Biochemist: The target is the DUF4376 domain-containing protein from Rhizobiaceae.

Target sequence: MDIYNYHPDGGEYLGVSAADPDPLNSGAHLAPAFSTIIPPPDEREGFVRRFVDGAWGYSPEGEDETPPTEEPVVSVTMVSAELDRRLALGFDYNFGDERGTHHFGTTPQDMKRWTEEVTPLSQAYINMGQPGGRIGIKTETGPVFVTAAEWQLILLAAGAHRQPIYQAYFTLKDMAPIPADFATNPAYWP

Starting nanobody, numbered sequentially: QVQLVESGGGLAKPGGSLRLSCVATGTLLDFGDVGWYRQAPGKDRELVAEISFYDDTKYADSVKGRFTISRDDAKNAVYLQMSDLKSEDTAVYYCNIDFSKAGGFFVDNADYWGQGTRVTVSS

Modelled complex:
Amino acid sequence: MDIYNYHPDGGEYLGVSAADPDPLNSGAHLAPAFSTIIPPPDEREGFVRRFVDGAWGYSPEGEDETPPTEEPVVSVTMVSAELDRRLALGFDYNFGDERGTHHFGTTPQDMKRWTEEVTPLSQAYINMGQPGGRIGIKTETGPVFVTAAEWQLILLAAGAHRQPIYQAYFTLKDMAPIPADFATNPAYWP
Amino acid sequence: QVQLVESGGGLAKPGGSLRLSCVATGTLLDFGDVGWYRQAPGKDRELVAEISFYDDTKYADSVKGRFTISRDDAKNAVYLQMSDLKSEDTAVYYCNIDFSKAGGFFVDNADYWGQGTRVTVSS
Repeated sequence: MDIYNYHPDGGEYLGVSAADPDPLNSGAHLAPAFSTIIPPPDEREGFVRRFVDGAWGYSPEGEDETPPTEEPVVSVTMVSAELDRRLALGFDYNFGDERGTHHFGTTPQDMKRWTEEVTPLSQAYINMGQPGGRIGIKTETGPVFVTAAEWQLILLAAGAHRQPIYQAYFTLKDMAPIPADFATNPAYWP
Repeated sequence: QVQLVESGGGLAKPGGSLRLSCVATGTLLDFGDVGWYRQAPGKDRELVAEISFYDDTKYADSVKGRFTISRDDAKNAVYLQMSDLKSEDTAVYYCNIDFSKAGGFFVDNADYWGQGTRVTVSS
């Protein structure tokens, strides 16, 4: 499926790519932002094609009437994408014994496995009076075996890691305007 | 990463003794069933002794009364005390931990092996 890329400043058409990862930078290039499935119109001599307000149009080449000084308008969708990126970074958990420290991945796929498989098993062990029941966990730093009771502690640690990230998102999405540096300014995030 | 390291092998005379050690990193040995296996040249690997998660022990008939398996949770270690050694005890000895009785189908491996330690019994 073809997607059509445009510059974040002013919307100038940059080219077409496949919906799969873009090789233009480390495989994420043209993130869901700054692309469209709407094909641009034909080239017109003396004009550049720009995607503005959800549509393609023409601007005169060499007569830059688009003010370069206006910051792009940050949408709630852009802040939501940054929230998702930060929630997916995972967190470190130190067992305090020979297992050491492991980095628990928290991508959507990890959270699906947690929800569908690991957490119900931990709860079943606990409900049957077996908090020492053993569960194998895949982590970014290798497999680790934990008790059902320990899994509950890991879930609390996951919550403590994620809750401040959500709070930052809720604060940012309600600002008027949303700051242009929302993604890179460490003051907004934990 | 789970890693098991055996030590304590070497050369012994018939009737002698050795103590093998298995120490783990990346896991706790008391979370699984830990066994000592051996493989003599040209033979299949065989179970020598096992200590279960519940501290039940079992031994191969050929070593009963001569070998003792034990666990030291404080050192994250399992031992095989070998006494009255015979030439037929000559083999590479391996430590194994088996989590297959846990609800651990969420990982690719249910058991882990050490690299082995050589025991030679000769006059």

Structural biologist: All structures and binding outcomes here are computed, not measured.

Biochemist: The first candidate changes the binder's CDR3: K to D at position 101, A to G at 102 and Y to K at 112. How does it compare with the start?

Structural biologist: Predicted binding is reduced. The changes move charges around and remove an aromatic ring, but neither design has a reliable placement on the target, so contacts cannot explain the result. The start remains our baseline, the design to beat.

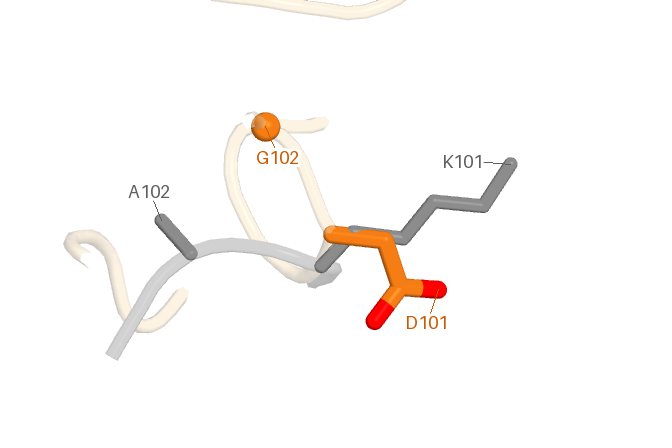
A to G at 102 and K to D at 101, with old side chains gray and new ones orange; target residues, blue in close-ups, are too distant to appear. Each close-up shows one of several predicted models, with close polar atoms joined by dashes; the text follows the consensus of the predictions, so the two can differ.

Biochemist: What about L to I at position 28 and V to T at 34 in CDR1, with A to F at 102?

Structural biologist: That set is computed to be unfavorable. It adds branching near the backbone at 28, a hydroxyl at 34 and bulk at 102, with no dependable pose to show which matters.

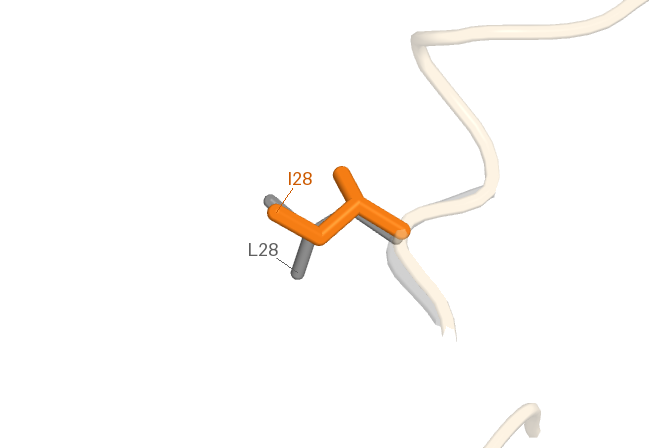
L to I at 28, with no target residue near enough to draw.

Biochemist: And Y to M at position 112 alone?

Structural biologist: It is predicted to be harmful. A flexible chain replaces the ring, but the binding geometry is still too uncertain to say why that costs anything.

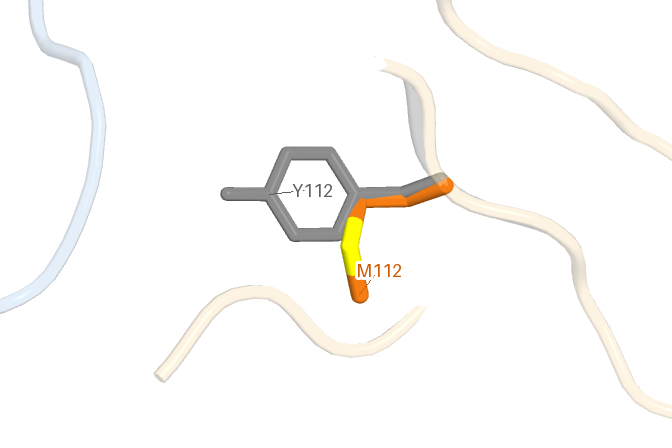
Y to M at 112, with no target residue within drawing range.

Biochemist: Also in CDR3, how does F to N at position 106 fare?

Structural biologist: Predicted binding is reduced. Asparagine is smaller and more polar, though I have no trustworthy contacts to compare.

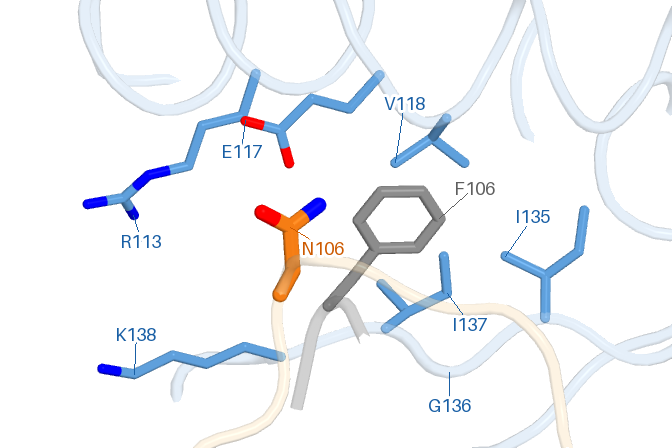
F to N at 106, with target residues including R113, E117 and K138.

Biochemist: Suppose CDR3 takes F to V at position 99, G to L at 104 and F to Y at 106.

Structural biologist: Together they are predicted to be damaging. Losing a ring or a flexible glycine could reshape the loop, but the placement remains unresolved and no single change can be blamed.

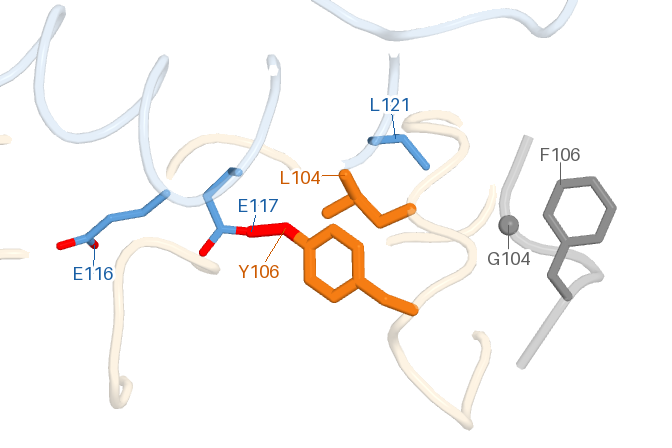
F to Y at 106 and G to L at 104, with target E116, E117 and L121.

Biochemist: Next is F to I at position 31 in CDR1, F to L at 53 in CDR2 and F to S at 106.

Structural biologist: Removing those rings is computed to be unfavorable, again without a credible pose to explain it. The baseline is still the starting sequence.

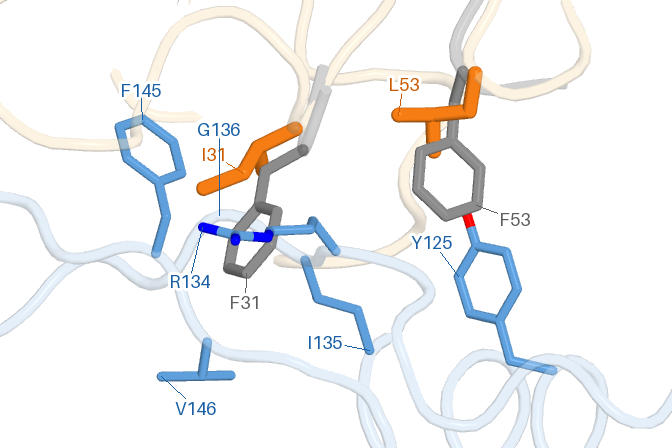
F to I at 31 and F to L at 53, with target residues including Y125, R134 and F145.

Biochemist: What happens with F to Y at position 31, F to N at 105 and F to Y at 106?

Structural biologist: Predicted binding is improved, and a defined pose emerges. The binder's Y31 nestles against target R99, R134, F145, V146, T147 and E150. Its backbone hydrogen-bonds to R134, and it also forms a hydrogen bond with E150, on a helix. Tyrosine plausibly suits this site because it keeps the ring and adds a hydroxyl that can donate to a carboxylate.

The binder's N105 only grazes target G136 and F145, while Y106 rests against target R113. Y31 looks the most involved, but the credit belongs to the group. All three changes enter the baseline.

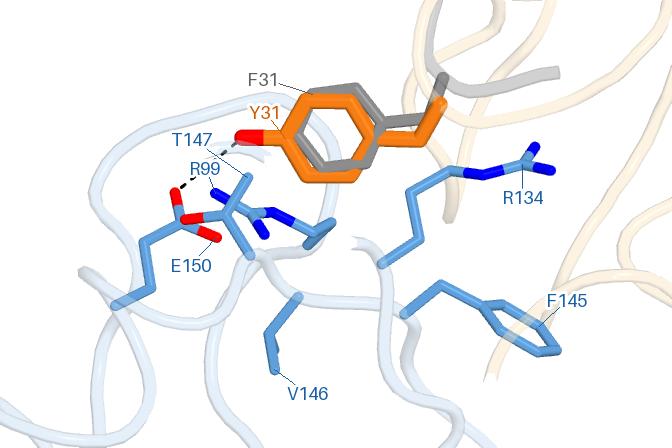
F to Y at 31, with target R99, R134, F145, V146, T147 and E150.

Biochemist: From there, what does F to Y at position 53 do?

Structural biologist: It is predicted to be very harmful, and the pose becomes unreliable. The binder's F53 lies against target R134, on a strand, and an aromatic face is a good partner for arginine. Tyrosine keeps that face, so perhaps the hydroxyl lacks room or a partner. The contacts don't settle it.

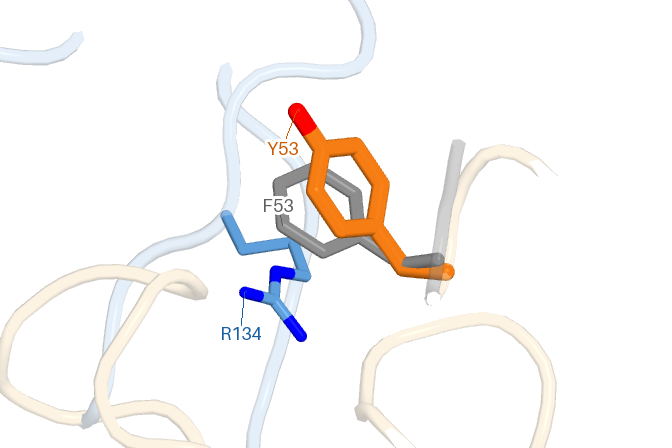
F to Y at 53, with target R134.

Biochemist: Take L to E at position 28, Y to W at 31 and F to Q at 53.

Structural biologist: Predicted binding is sharply reduced, with no clear placement left. In the baseline, the binder's L28 leans on target D97 and R99 in a loop, where glutamate might be repelled by the aspartate. Tryptophan is bulkier than Y31 and lacks its hydroxyl, and glutamine removes the ring beside target R134. Any of these could contribute.

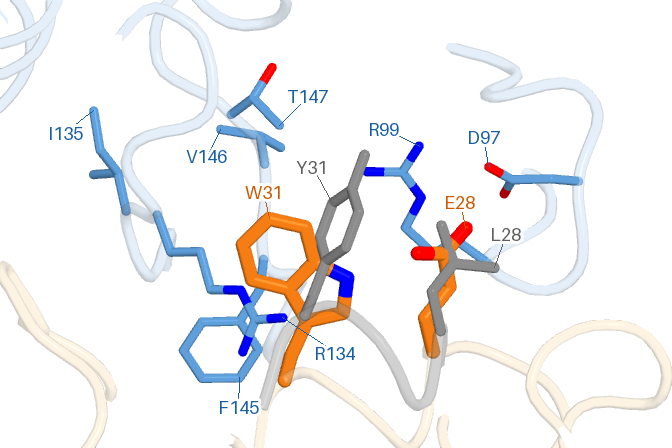
Y to W at 31 and L to E at 28, with target residues including D97, R99 and F145.

Biochemist: How about F to R at position 53, with D to W at 108 and Y to D at 112?

Structural biologist: This candidate is computed to be strongly unfavorable and has no dependable pose. Arginine would put a positive charge beside target R134. The binder's D108 only brushes target K138, and Y112 brushes P143 and F145, so position 53 is my suspect, though it isn't isolated here.

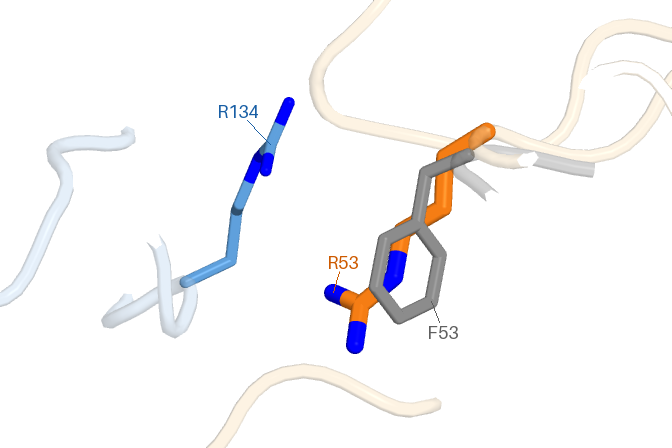
F to R at 53, with target R134.

Biochemist: And G to P at position 103 in CDR3, by itself?

Structural biologist: That is predicted to be damaging, and the pose turns uncertain. The binder's G103 makes backbone-to-backbone hydrogen bonds with target R134 and G136. Proline has no amide hydrogen and restricts the backbone, which may disturb that pairing in the loop as it stands.

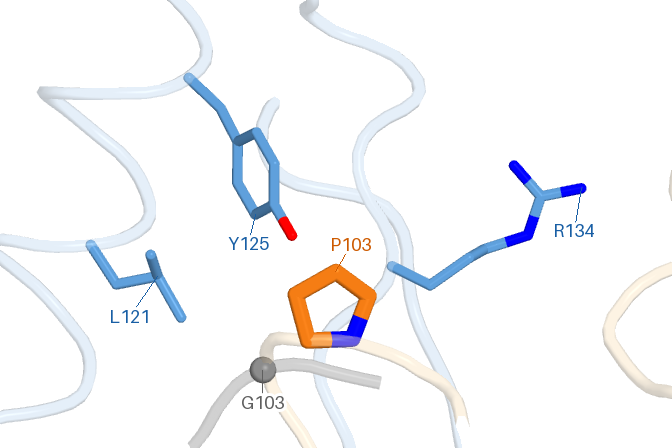
G to P at 103, with target L121, Y125 and R134.

Biochemist: Now combine L to I at position 28, Y to F at 31 and G to P at 103.

Structural biologist: Predicted binding is greatly reduced, and the placement is unclear. Phenylalanine has no hydroxyl to offer target E150, and isoleucine changes the shape presented to D97 and R99. The drop exceeds that with proline alone, suggesting that one or both CDR1 changes add a cost.

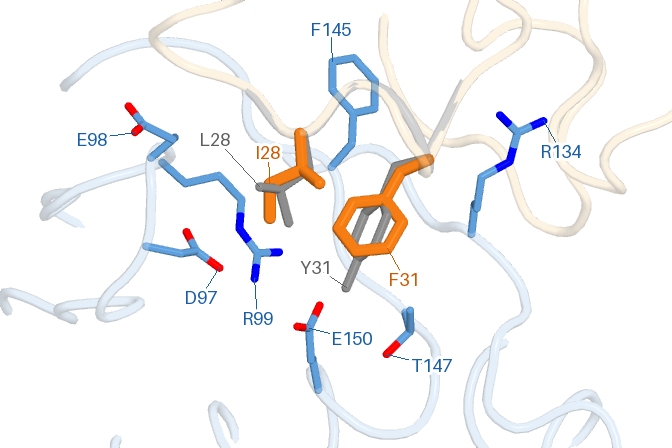
Y to F at 31 and L to I at 28, with target residues including D97, R99 and E150.

Biochemist: What about K to G at position 101, A to I at 102 and G to P at 103?

Structural biologist: This combination is predicted to be advantageous. Position 101 has no persistent target contact before or after. The binder's I102 keeps alanine's contacts with target R134 and I135 and also reaches F145, as a larger hydrophobic side chain can. P103 gives up the backbone bond to R134, keeps the one to G136, and settles against L121 on a target helix.

Further along, the binder's N105 now touches target V118 and hydrogen-bonds with the backbones of G136 and K138, while the binder's V107 loses contact with target I137, P143 and F145. Since proline alone is unfavorable, I infer that G101, I102 or both let the loop accommodate it. All three changes are carried forward.

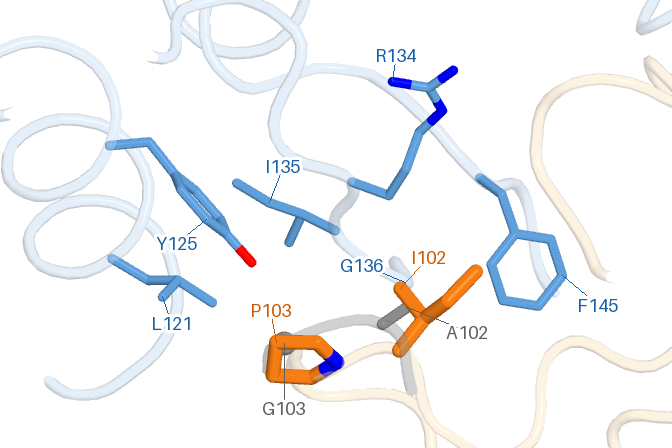
G to P at 103 and A to I at 102, with target residues including L121, I135, G136 and F145.

Biochemist: On that baseline, what does A to I at position 110 in CDR3 do?

Structural biologist: It is predicted to be helpful, and it joins the baseline. Alanine makes no lasting contact, whereas isoleucine reaches target P143 and F145. The longer side chain probably covers part of the nonpolar strand surface that the binder's V107 has vacated.

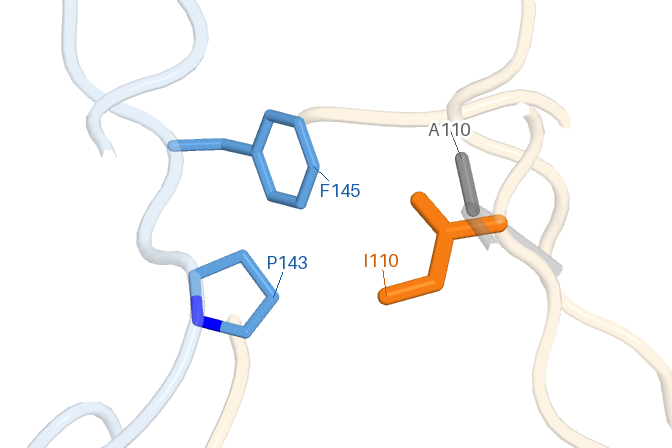
A to I at 110, with target P143 and F145.

Biochemist: Consider L to W at position 28, Y to E at 31 and P to Q at 103.

Structural biologist: The set is predicted to be severely damaging, leaving no reliable pose. Glutamate removes Y31's ring and would bring a negative charge near target E150. Tryptophan may crowd target D97 and R99, and glutamine gives up proline's compact fit against L121. Their effects can't be separated.

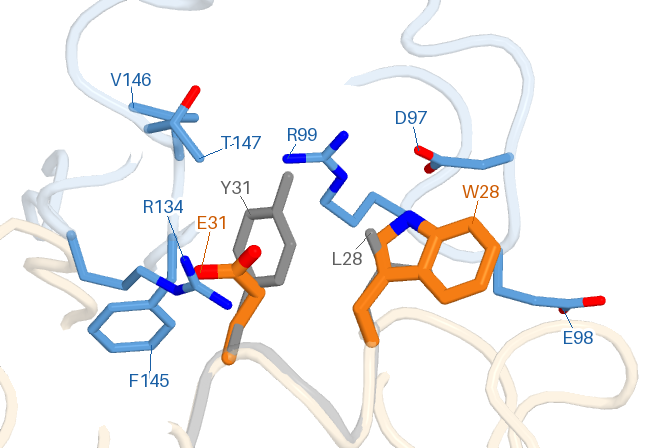
Y to E at 31 and L to W at 28, with target residues including D97, R99 and F145.

Biochemist: And within CDR1, G to R at position 26, L to F at 28 and Y to Q at 31?

Structural biologist: That is computed to be highly unfavorable, and the placement again becomes doubtful. The binder's G26 forms a backbone hydrogen bond with target E98, possibly in a geometry that favors glycine. Phenylalanine is bulkier than L28, and glutamine can hydrogen-bond but cannot supply Y31's broad ring surface.

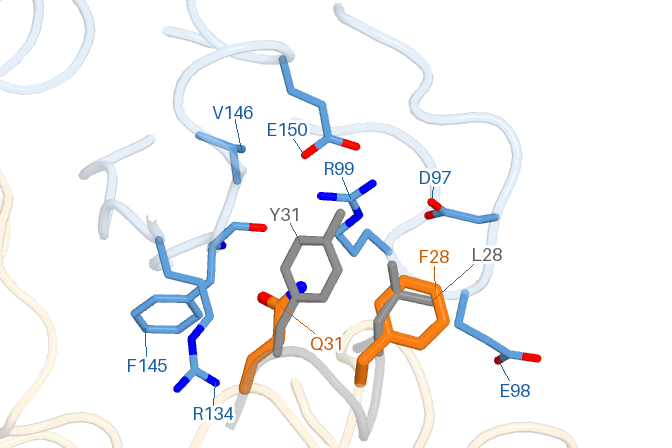
Y to Q at 31 and L to F at 28, with target residues including E98, R99 and E150.

Biochemist: Which design comes out best overall?

Structural biologist: The one carrying Y31, G101, I102, P103, N105, Y106 and I110. Its predicted binding is greatly improved over the start, though the modelled interface is only moderately certain.

Its sequence is: QVQLVESGGGLAKPGGSLRLSCVATGTLLDYGDVGWYRQAPGKDRELVAEISFYDDTKYADSVKGRFTISRDDAKNAVYLQMSDLKSEDTAVYYCNIDFSGIPGNYVDNIDYWGQGTRVTVSS

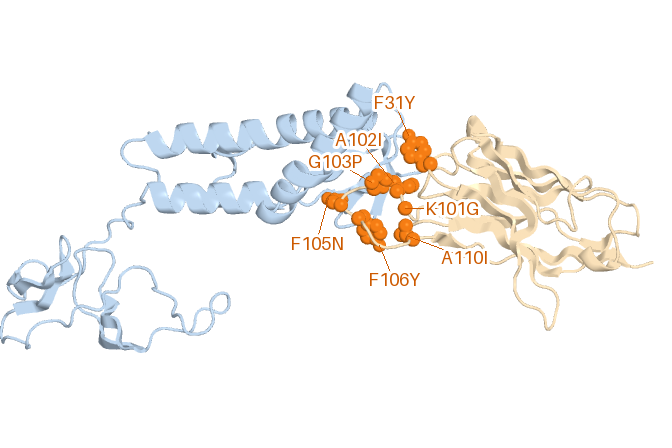
The final complex, with the target pale blue, the binder pale orange and side chains that differ from the start as orange spheres.

Biochemist: So what does this target want from a binder?

Structural biologist: The predictions favor covering its strands around R134 and F145. That means tyrosine at binder position 31, for packing and a hydrogen bond to target E150, and phenylalanine at 53 against R134. Hydrophobic side chains, the binder's F99, I102 and I110, gather around target F145.

The binder's P103, N105 and Y106 pair with the backbone of target G136, with Y106 now lying against target K138 and P143. Proline is favored only in the candidate that also has G101 and I102. At the target's D97 to R99 loop, the predictions favor keeping the binder's G26 and L28.

They argue against even an added hydroxyl at 53, and probably against like charges facing target R134 or E150. Replacing L28 or Y31 also looks risky, though those replacements only appear alongside other changes.